Q: What is the target?

A: A thioredoxin-dependent peroxiredoxin, a peroxide-reducing enzyme, from the Bacteroidota/Chlorobiota group.

Q: Where is the site, given these sequences?

Target: MNKADDFTLLDQDGKSFTLSENLGKKILLVFYPKDDSLVCTKQLCSYNNNFERFLEKGIQIVGISTDKITSHKSFHSKHNFKFPILSDEEKEVSKKYNALNFLGMSQRKLVLISEDGFIINENSVNPLFYKGTDFILNNLIK

Starting 66-residue minibinder: NEEEMEVESEAELRQLLIEAVEYMIDFNRPLIRKIRRESSSRAGRMMIRLAQRIIAILERIKRMLQ

Backbone model:
Amino acid sequence: MNKADDFTLLDQDGKSFTLSENLGKKILLVFYPKDDSLVCTKQLCSYNNNFERFLEKGIQIVGISTDKITSHKSFHSKHNFKFPILSDEEKEVSKKYNALNFLGMSQRKLVLISEDGFIINENSVNPLFYKGTDFILNNLIK
Amino acid sequence: NEEEMEVESEAELRQLLIEAVEYMIDFNRPLIRKIRRESSSRAGRMMIRLAQRIIAILERIKRMLQ
């Protein structure tokens, strides 16, 4: 298994999130293309509606897109997300995690990280679709 | 390994189609820029013209969906 590259990004409230400081539980990185799109909204709302199921499995959800913090603040409060969304404006983290296509466009990608910082599983999805909570809990954890 | 995307209304279907068209437009623009940077060949120019025609058609489809 490959060690997850460390990073620091700001969440929707301007608070720092550093991957290495949040280990000790599984972390699901949810790379998504764009705030407020239909598909991203359905995806993140679905995970939010199932938030307790992720907690029961010891999984912290963390969303990542290349939108600005101000966009994230609006998107986050509009849907009352129970997890942070991080701003990767410079695309450095998205690039490190191979969440950009060959043209540098943001993709939809799930990366599951172990409690001690190793990538357990990852799944890239066509931007017009998303993987639901059942898929994640039944397939990515195993 | 079925992807989960449920469209619950005609309005949601229309919005999904708009976003799919926008994605295709957005794909073609950086592709054109990449070809311009990396090729001055006749084939490269033909590919750019094709991509530009595709964008024009997609923009018309987008307007029809709105």

A: It spans the target's helical Leu38, Val39 and Lys42 and its loops around Leu103 and Leu128, facing the binder's opening loop and first helix. All structures and binding outcomes here are computed, not measured.

Q: The binder's Asn1 hydrogen-bonds through backbone to target Lys131, and its Glu12 forms a salt bridge with target Lys42. Keep or toss p.Asn1Ser with p.Glu12Asp?

A: Toss; predicted binding worsens, and no reliable pose emerges. Shorter aspartate may struggle to reach Lys42, but either mutation could be responsible.

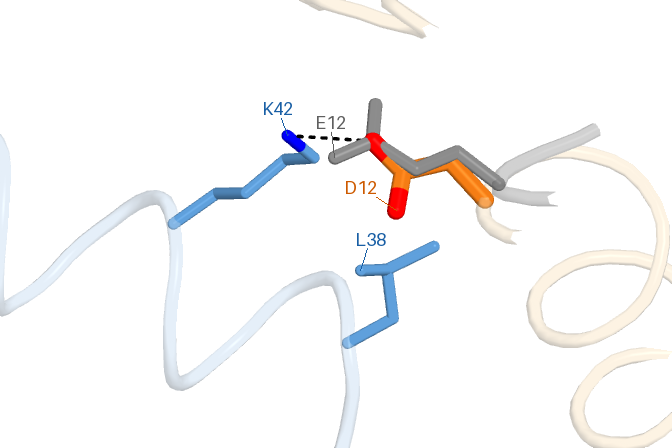
p.Glu12Asp near Leu38 and Lys42, with the old side chain gray, the new orange and target residues blue. Here and below, any dashes link polar atoms that lie close in one sampled model; only those that persist from model to model count as bonds in the text.

Q: Binder Leu16 grazes target Leu38, Val39 and Leu128. How would you describe the impact of p.Leu16Tyr?

A: Positive, most likely, so it is carried forward. Tyrosine packs against all three and hydrogen-bonds to Leu128's backbone. Its ring probably fills space that leucine leaves open.

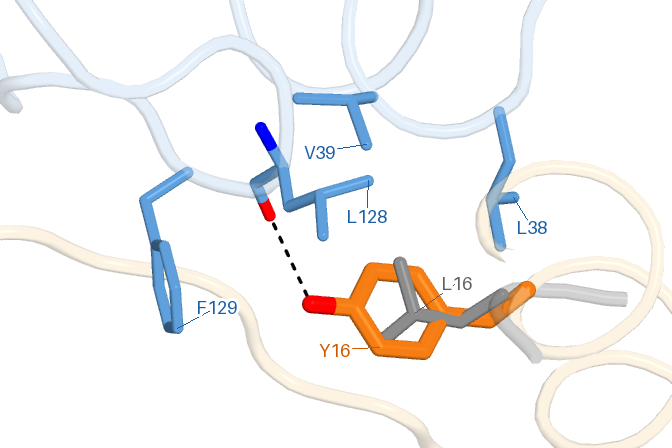
p.Leu16Tyr beside target Leu38, Val39, Leu128 and Phe129.

Q: Asn1 now just brushes target Lys131. Does p.Asn1Glu improve on the best design so far?

A: No, predicted binding is on a par, so Asn1 stays. Glutamate finds no lasting contact, suggesting this terminus contributes little.

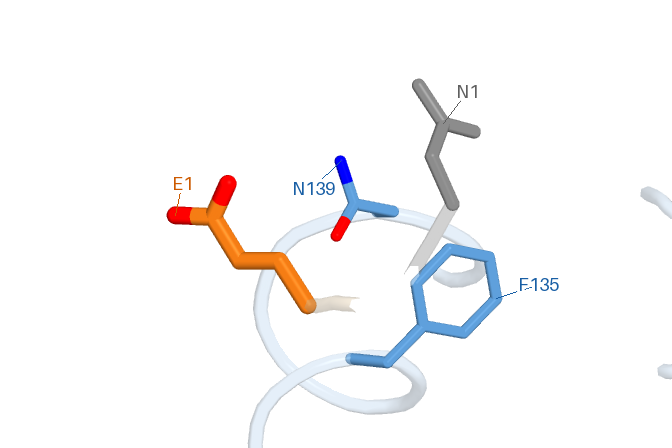
p.Asn1Glu with target Phe135 and Asn139, the old binder overlaid on the new pose.

Q: Glu2 skims target Tyr130, Lys131 and Phe135. Claim: the p.Glu2Pro mutant is a better binder. Agree or disagree?

A: Disagree; it's predicted to be about equal and isn't adopted. Proline rests against Phe135, apparently too peripheral a contact to matter.

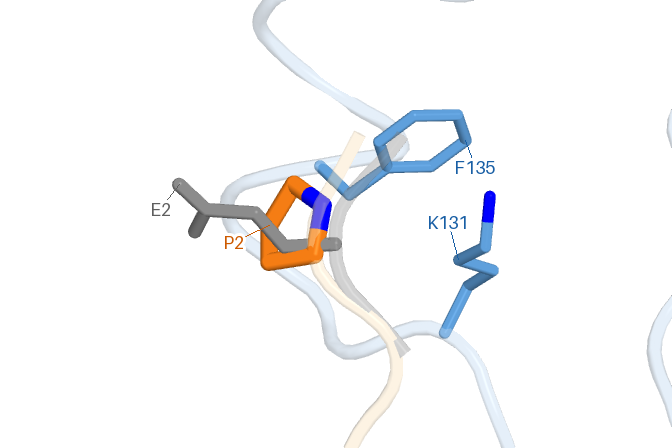
p.Glu2Pro near target Lys131 and Phe135.

Q: Lys34 lies against target Phe102 and Leu103. Would p.Lys34Glu disrupt binding?

A: Yes, predicted binding weakens, so lysine stays. Glutamate holds neither contact. Lysine's long hydrocarbon stem probably suits these nonpolar residues better than a shorter acid.

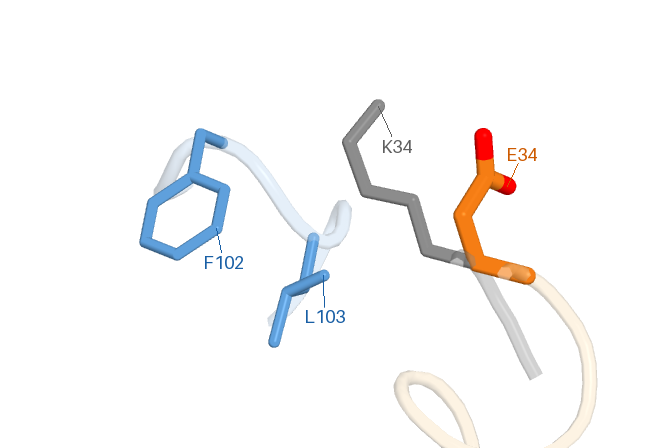
p.Lys34Glu near target Phe102 and Leu103.

Q: Glu4 packs against target Tyr130, and their backbones hydrogen-bond. Keep or toss p.Glu4Ser?

A: Either; predicted binding is unaffected, and Glu4 stays. Serine preserves both contacts, so the backbone probably does most of the work.

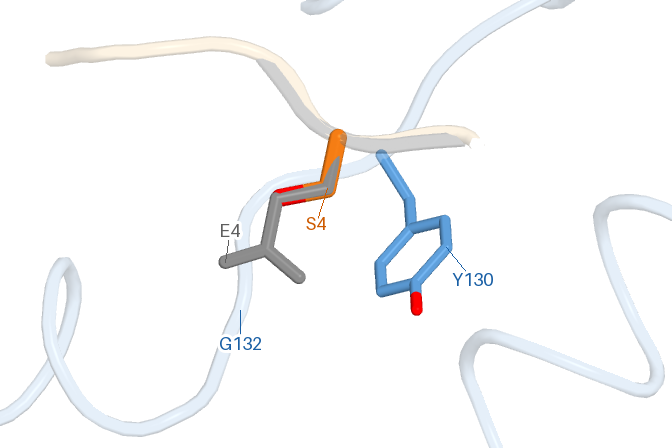
p.Glu4Ser near target Tyr130 and Gly132.

Q: Gln15 grazes target Leu38, while Asn28 has no stable target contact. What is the impact of p.Gln15Ile with p.Asn28Leu?

A: Positive in the prediction, and both are carried forward. Ile15 packs against Leu38, Leu28 stays off the target, and binder Leu31 gains contact with target Phe102. This mutant alone cannot say which mutation helps.

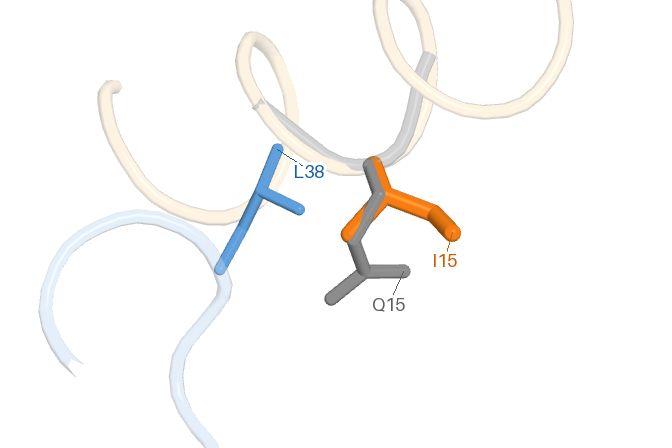
p.Gln15Ile beside target Leu38.

Q: Ser40, in a binder loop, makes no lasting target contact. Does p.Ser40Gly improve binding?

A: No, computed binding is level, so serine stays. Glycine likewise sits away from the interface.

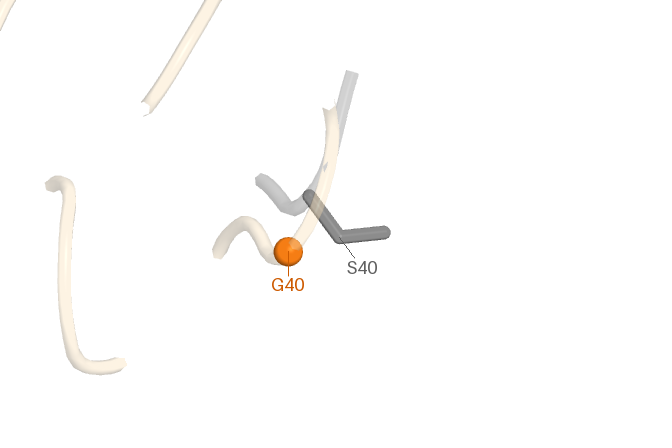
p.Ser40Gly, with no target residue close enough to draw.

Q: Tyr16 nestles against target Leu38, Val39 and Leu128, bonding to the last one's backbone. Claim: p.Tyr16Arg binds better. Agree?

A: Disagree; it's predicted to bind far worse and is dropped. No dependable pose emerges, plausibly because burying a charge in this greasy patch is costly.

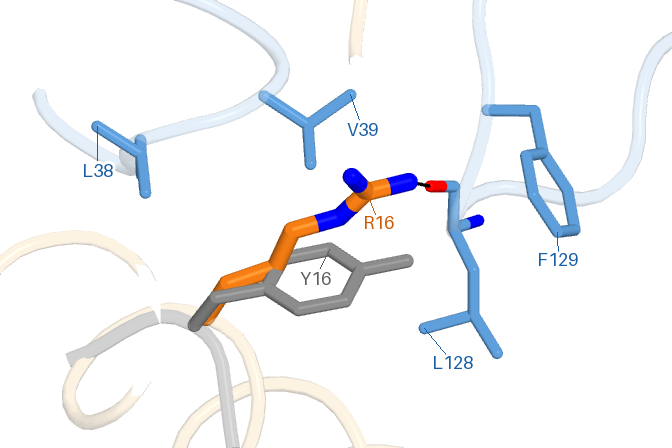
p.Tyr16Arg with target Leu38, Val39, Leu128 and Phe129.

Q: Met5 touches target Leu38, Val39, Lys42 and Phe129. Would p.Met5Tyr disrupt binding?

A: Yes, severely in the model, so methionine stays. Tyrosine trades Val39 and Phe129 for Tyr130. Binder Glu3 also loses target Val125 and Phe129, and Glu6 its backbone bond to Lys42. The rigid ring seems to displace the loop where flexible methionine fits.

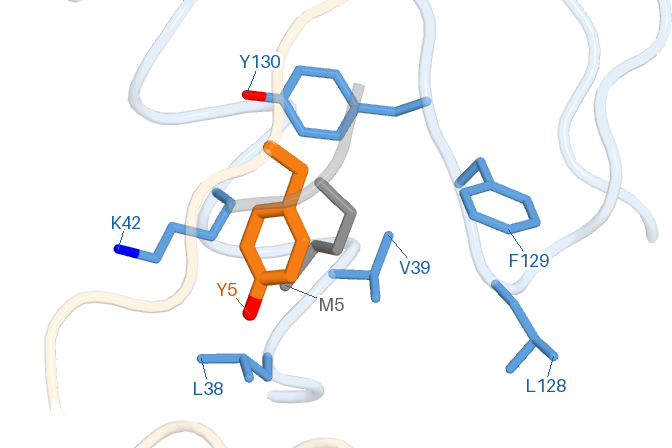
p.Met5Tyr among target Leu38, Val39, Lys42, Leu128, Phe129 and Tyr130.

Q: Glu6 has a backbone bond to target Lys42, and Phe27 packs against target Phe102, Leu103 and Met105. Keep or toss p.Glu6Asn with p.Phe27Gln?

A: Toss; predicted binding falls sharply. Asn6 retains the bond, while Gln27 swaps its packing for a hydrogen bond to target Asn101. Binder Leu31 and Lys34 also lose Phe102. The missing ring is the likelier cause, though neither mutation is isolated.

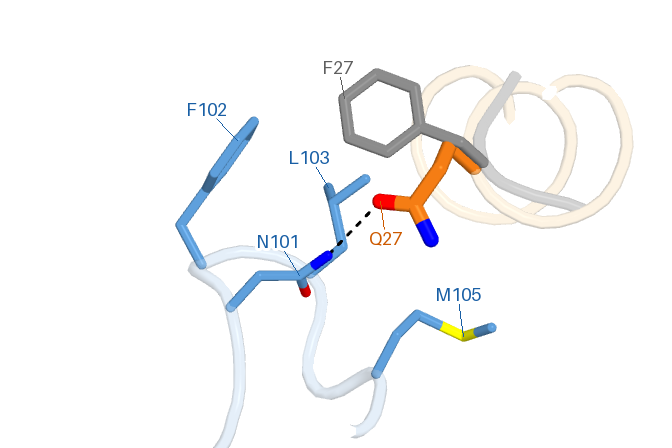
p.Phe27Gln near target Asn101, Phe102, Leu103 and Met105.

Q: Ile15 leans on target Leu38. What is the impact of the reversion p.Ile15Gln?

A: Negligible, most likely, and isoleucine stays. Glutamine only skims Leu38, so the earlier paired gain probably comes from Leu28. Contacts don't explain why, though leucine generally favors helices more than asparagine does.

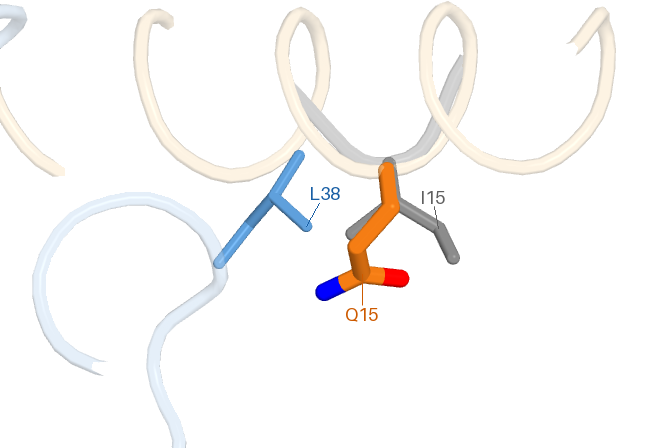
p.Ile15Gln beside target Leu38.

Q: Glu2 lightly touches target Tyr130, Lys131 and Phe135. Does p.Glu2Thr improve binding?

A: No, the prediction is comparable, so Glu2 remains. Threonine makes the same faint contacts, consistent with a tolerant position.

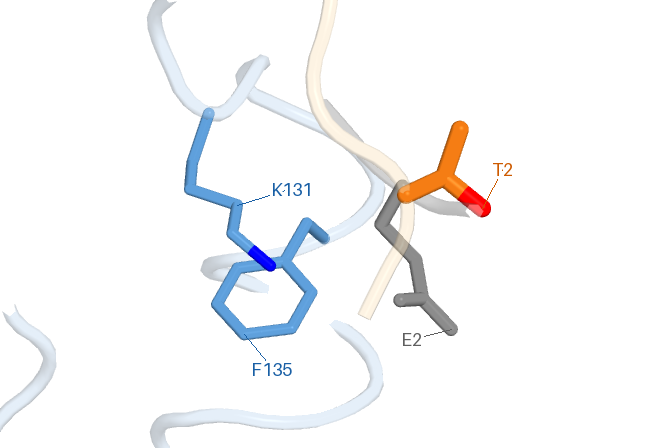
p.Glu2Thr near target Lys131 and Phe135.

Q: Glu8 brushes target Lys42, and Tyr16 covers target Leu38, Val39 and Leu128. Claim: p.Glu8Ile with p.Tyr16Gly binds better. Agree?

A: Disagree; modelled binding is much worse, and both are discarded. The pose shifts: Ile8 meets target Phe129, Gly16 scarcely reaches Leu128, and binder Glu3 loses its packing. Removing the ring probably leaves a gap, although p.Glu8Ile may share the blame.

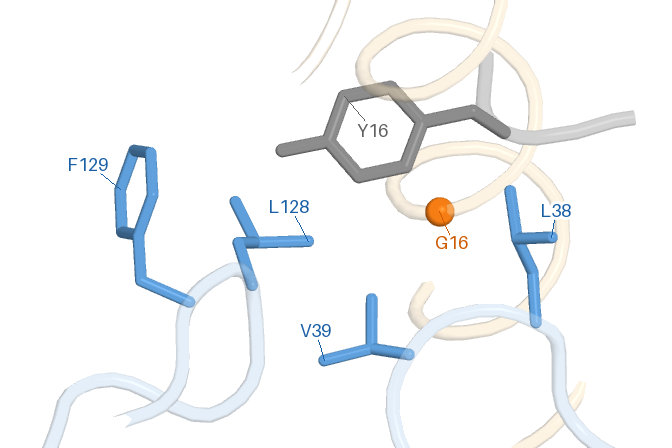
p.Tyr16Gly with target Leu38, Val39, Leu128 and Phe129.

Q: Glu12 contacts target Leu38 and pairs with Lys42. Would p.Glu12Arg disrupt binding?

A: Yes, a large loss is predicted, so glutamate stays. There is no trustworthy pose; arginine presumably replaces attraction to Lys42 with repulsion.

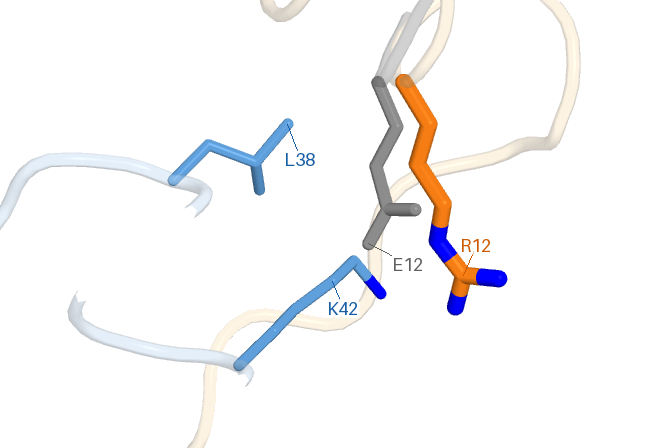
p.Glu12Arg near target Leu38 and Lys42, overlaid on the earlier design's pose.

Q: Ile15 sits against target Leu38. Keep or toss p.Ile15Val?

A: Either; expected binding is unchanged, and Ile15 remains. Smaller valine hardly reaches Leu38, again suggesting this contact is dispensable.

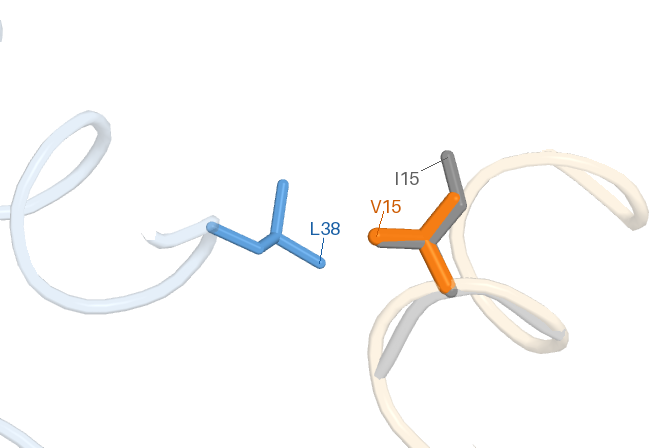
p.Ile15Val beside target Leu38.

Q: Pro30, within the first helix, grazes target Leu103 and Met105. What is the impact of p.Pro30Asn?

A: Positive by prediction, and it is carried forward. Asparagine packs against both, and binder Asp26 gains Met105, though Leu31 loses Phe102. Replacing proline restores a backbone hydrogen-bond donor, which may let the helix settle closer.

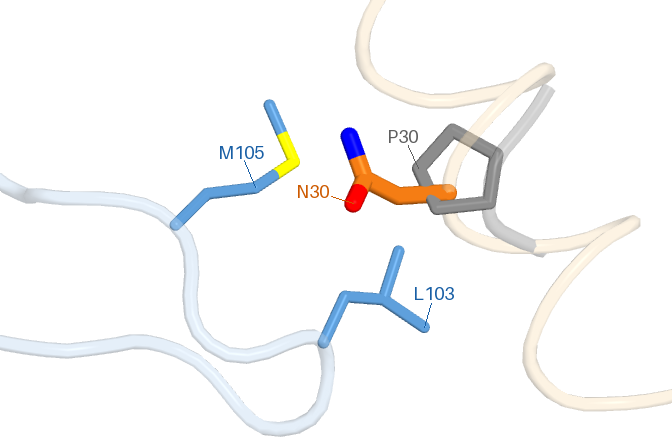
p.Pro30Asn beside target Leu103 and Met105.

Q: Glu3 packs against target Val125, Phe129 and Lys131, and Glu12 meets target Leu38 and Lys42. Does p.Glu3Leu with p.Glu12Ile improve binding?

A: No, predicted binding declines, so neither is kept. Leu3 retains only Phe129, Ile12 only Leu38, and binder Glu4 loses its hold on target Tyr130. The missing salt bridge may contribute, but the effects can't be separated.

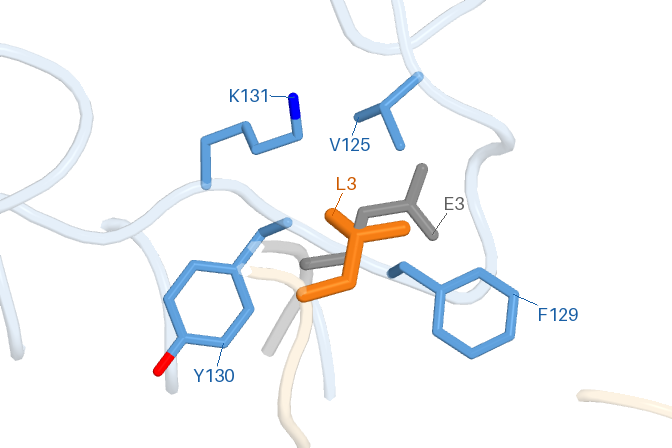
p.Glu3Leu near target Val125, Phe129, Tyr130 and Lys131.

Q: Glu4 pairs backbones with target Tyr130, and Leu31 touches target Leu103. Claim: p.Glu4Asp with p.Leu31Lys binds better. Agree?

A: Disagree; it's predicted to be far worse and is dropped, with no credible pose. Since position 4 tolerates serine, a charge beside Leu103 is the stronger suspect, though aspartate isn't cleared.

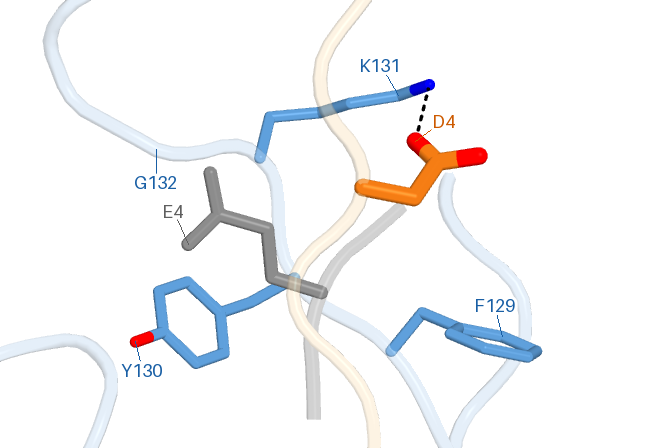
p.Glu4Asp near target Phe129, Tyr130, Lys131 and Gly132.

Q: Which design comes out best?

A: The one carrying p.Gln15Ile, p.Leu16Tyr, p.Asn28Leu and p.Pro30Asn. It has a confidently modelled interface and is predicted to bind far better than the start.

Final sequence: NEEEMEVESEAELRIYLIEAVEYMIDFLRNLIRKIRRESSSRAGRMMIRLAQRIIAILERIKRMLQ

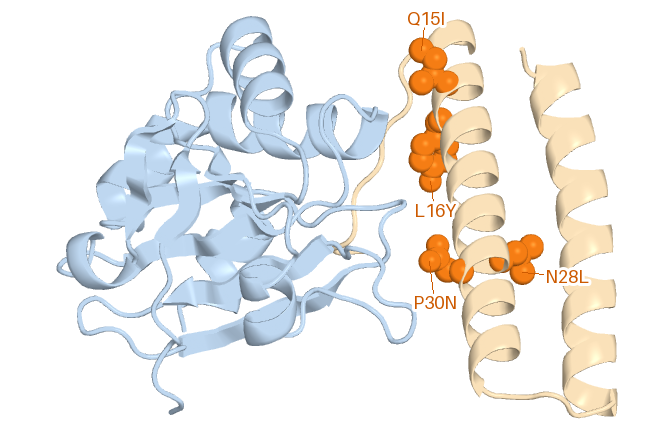
The final complex, target pale blue and binder pale orange, with side chains changed from the start as orange spheres.

Q: What does this target want from a binder?

A: The predictions favor tyrosine at binder position 16, covering target Leu38, Val39 and Leu128 and bonding to the backbone. Nearby, they favor flexible methionine at 5 and glutamate at 12, facing target Lys42. Against target Phe102, Leu103 and Met105, they favor lysine at 34, asparagine over proline at 30 and, judging from paired mutations, nonpolar Phe27 and Leu31. Leucine at 28 seems to help indirectly.

Positions 1, 2, 15 and 40 look tolerant, and 4 accepts serine with its backbone bond intact. The predictions argue against arginine at 12 or 16, tyrosine at 5, glutamate at 34 and, less certainly, stripping the ring from 16 or 27.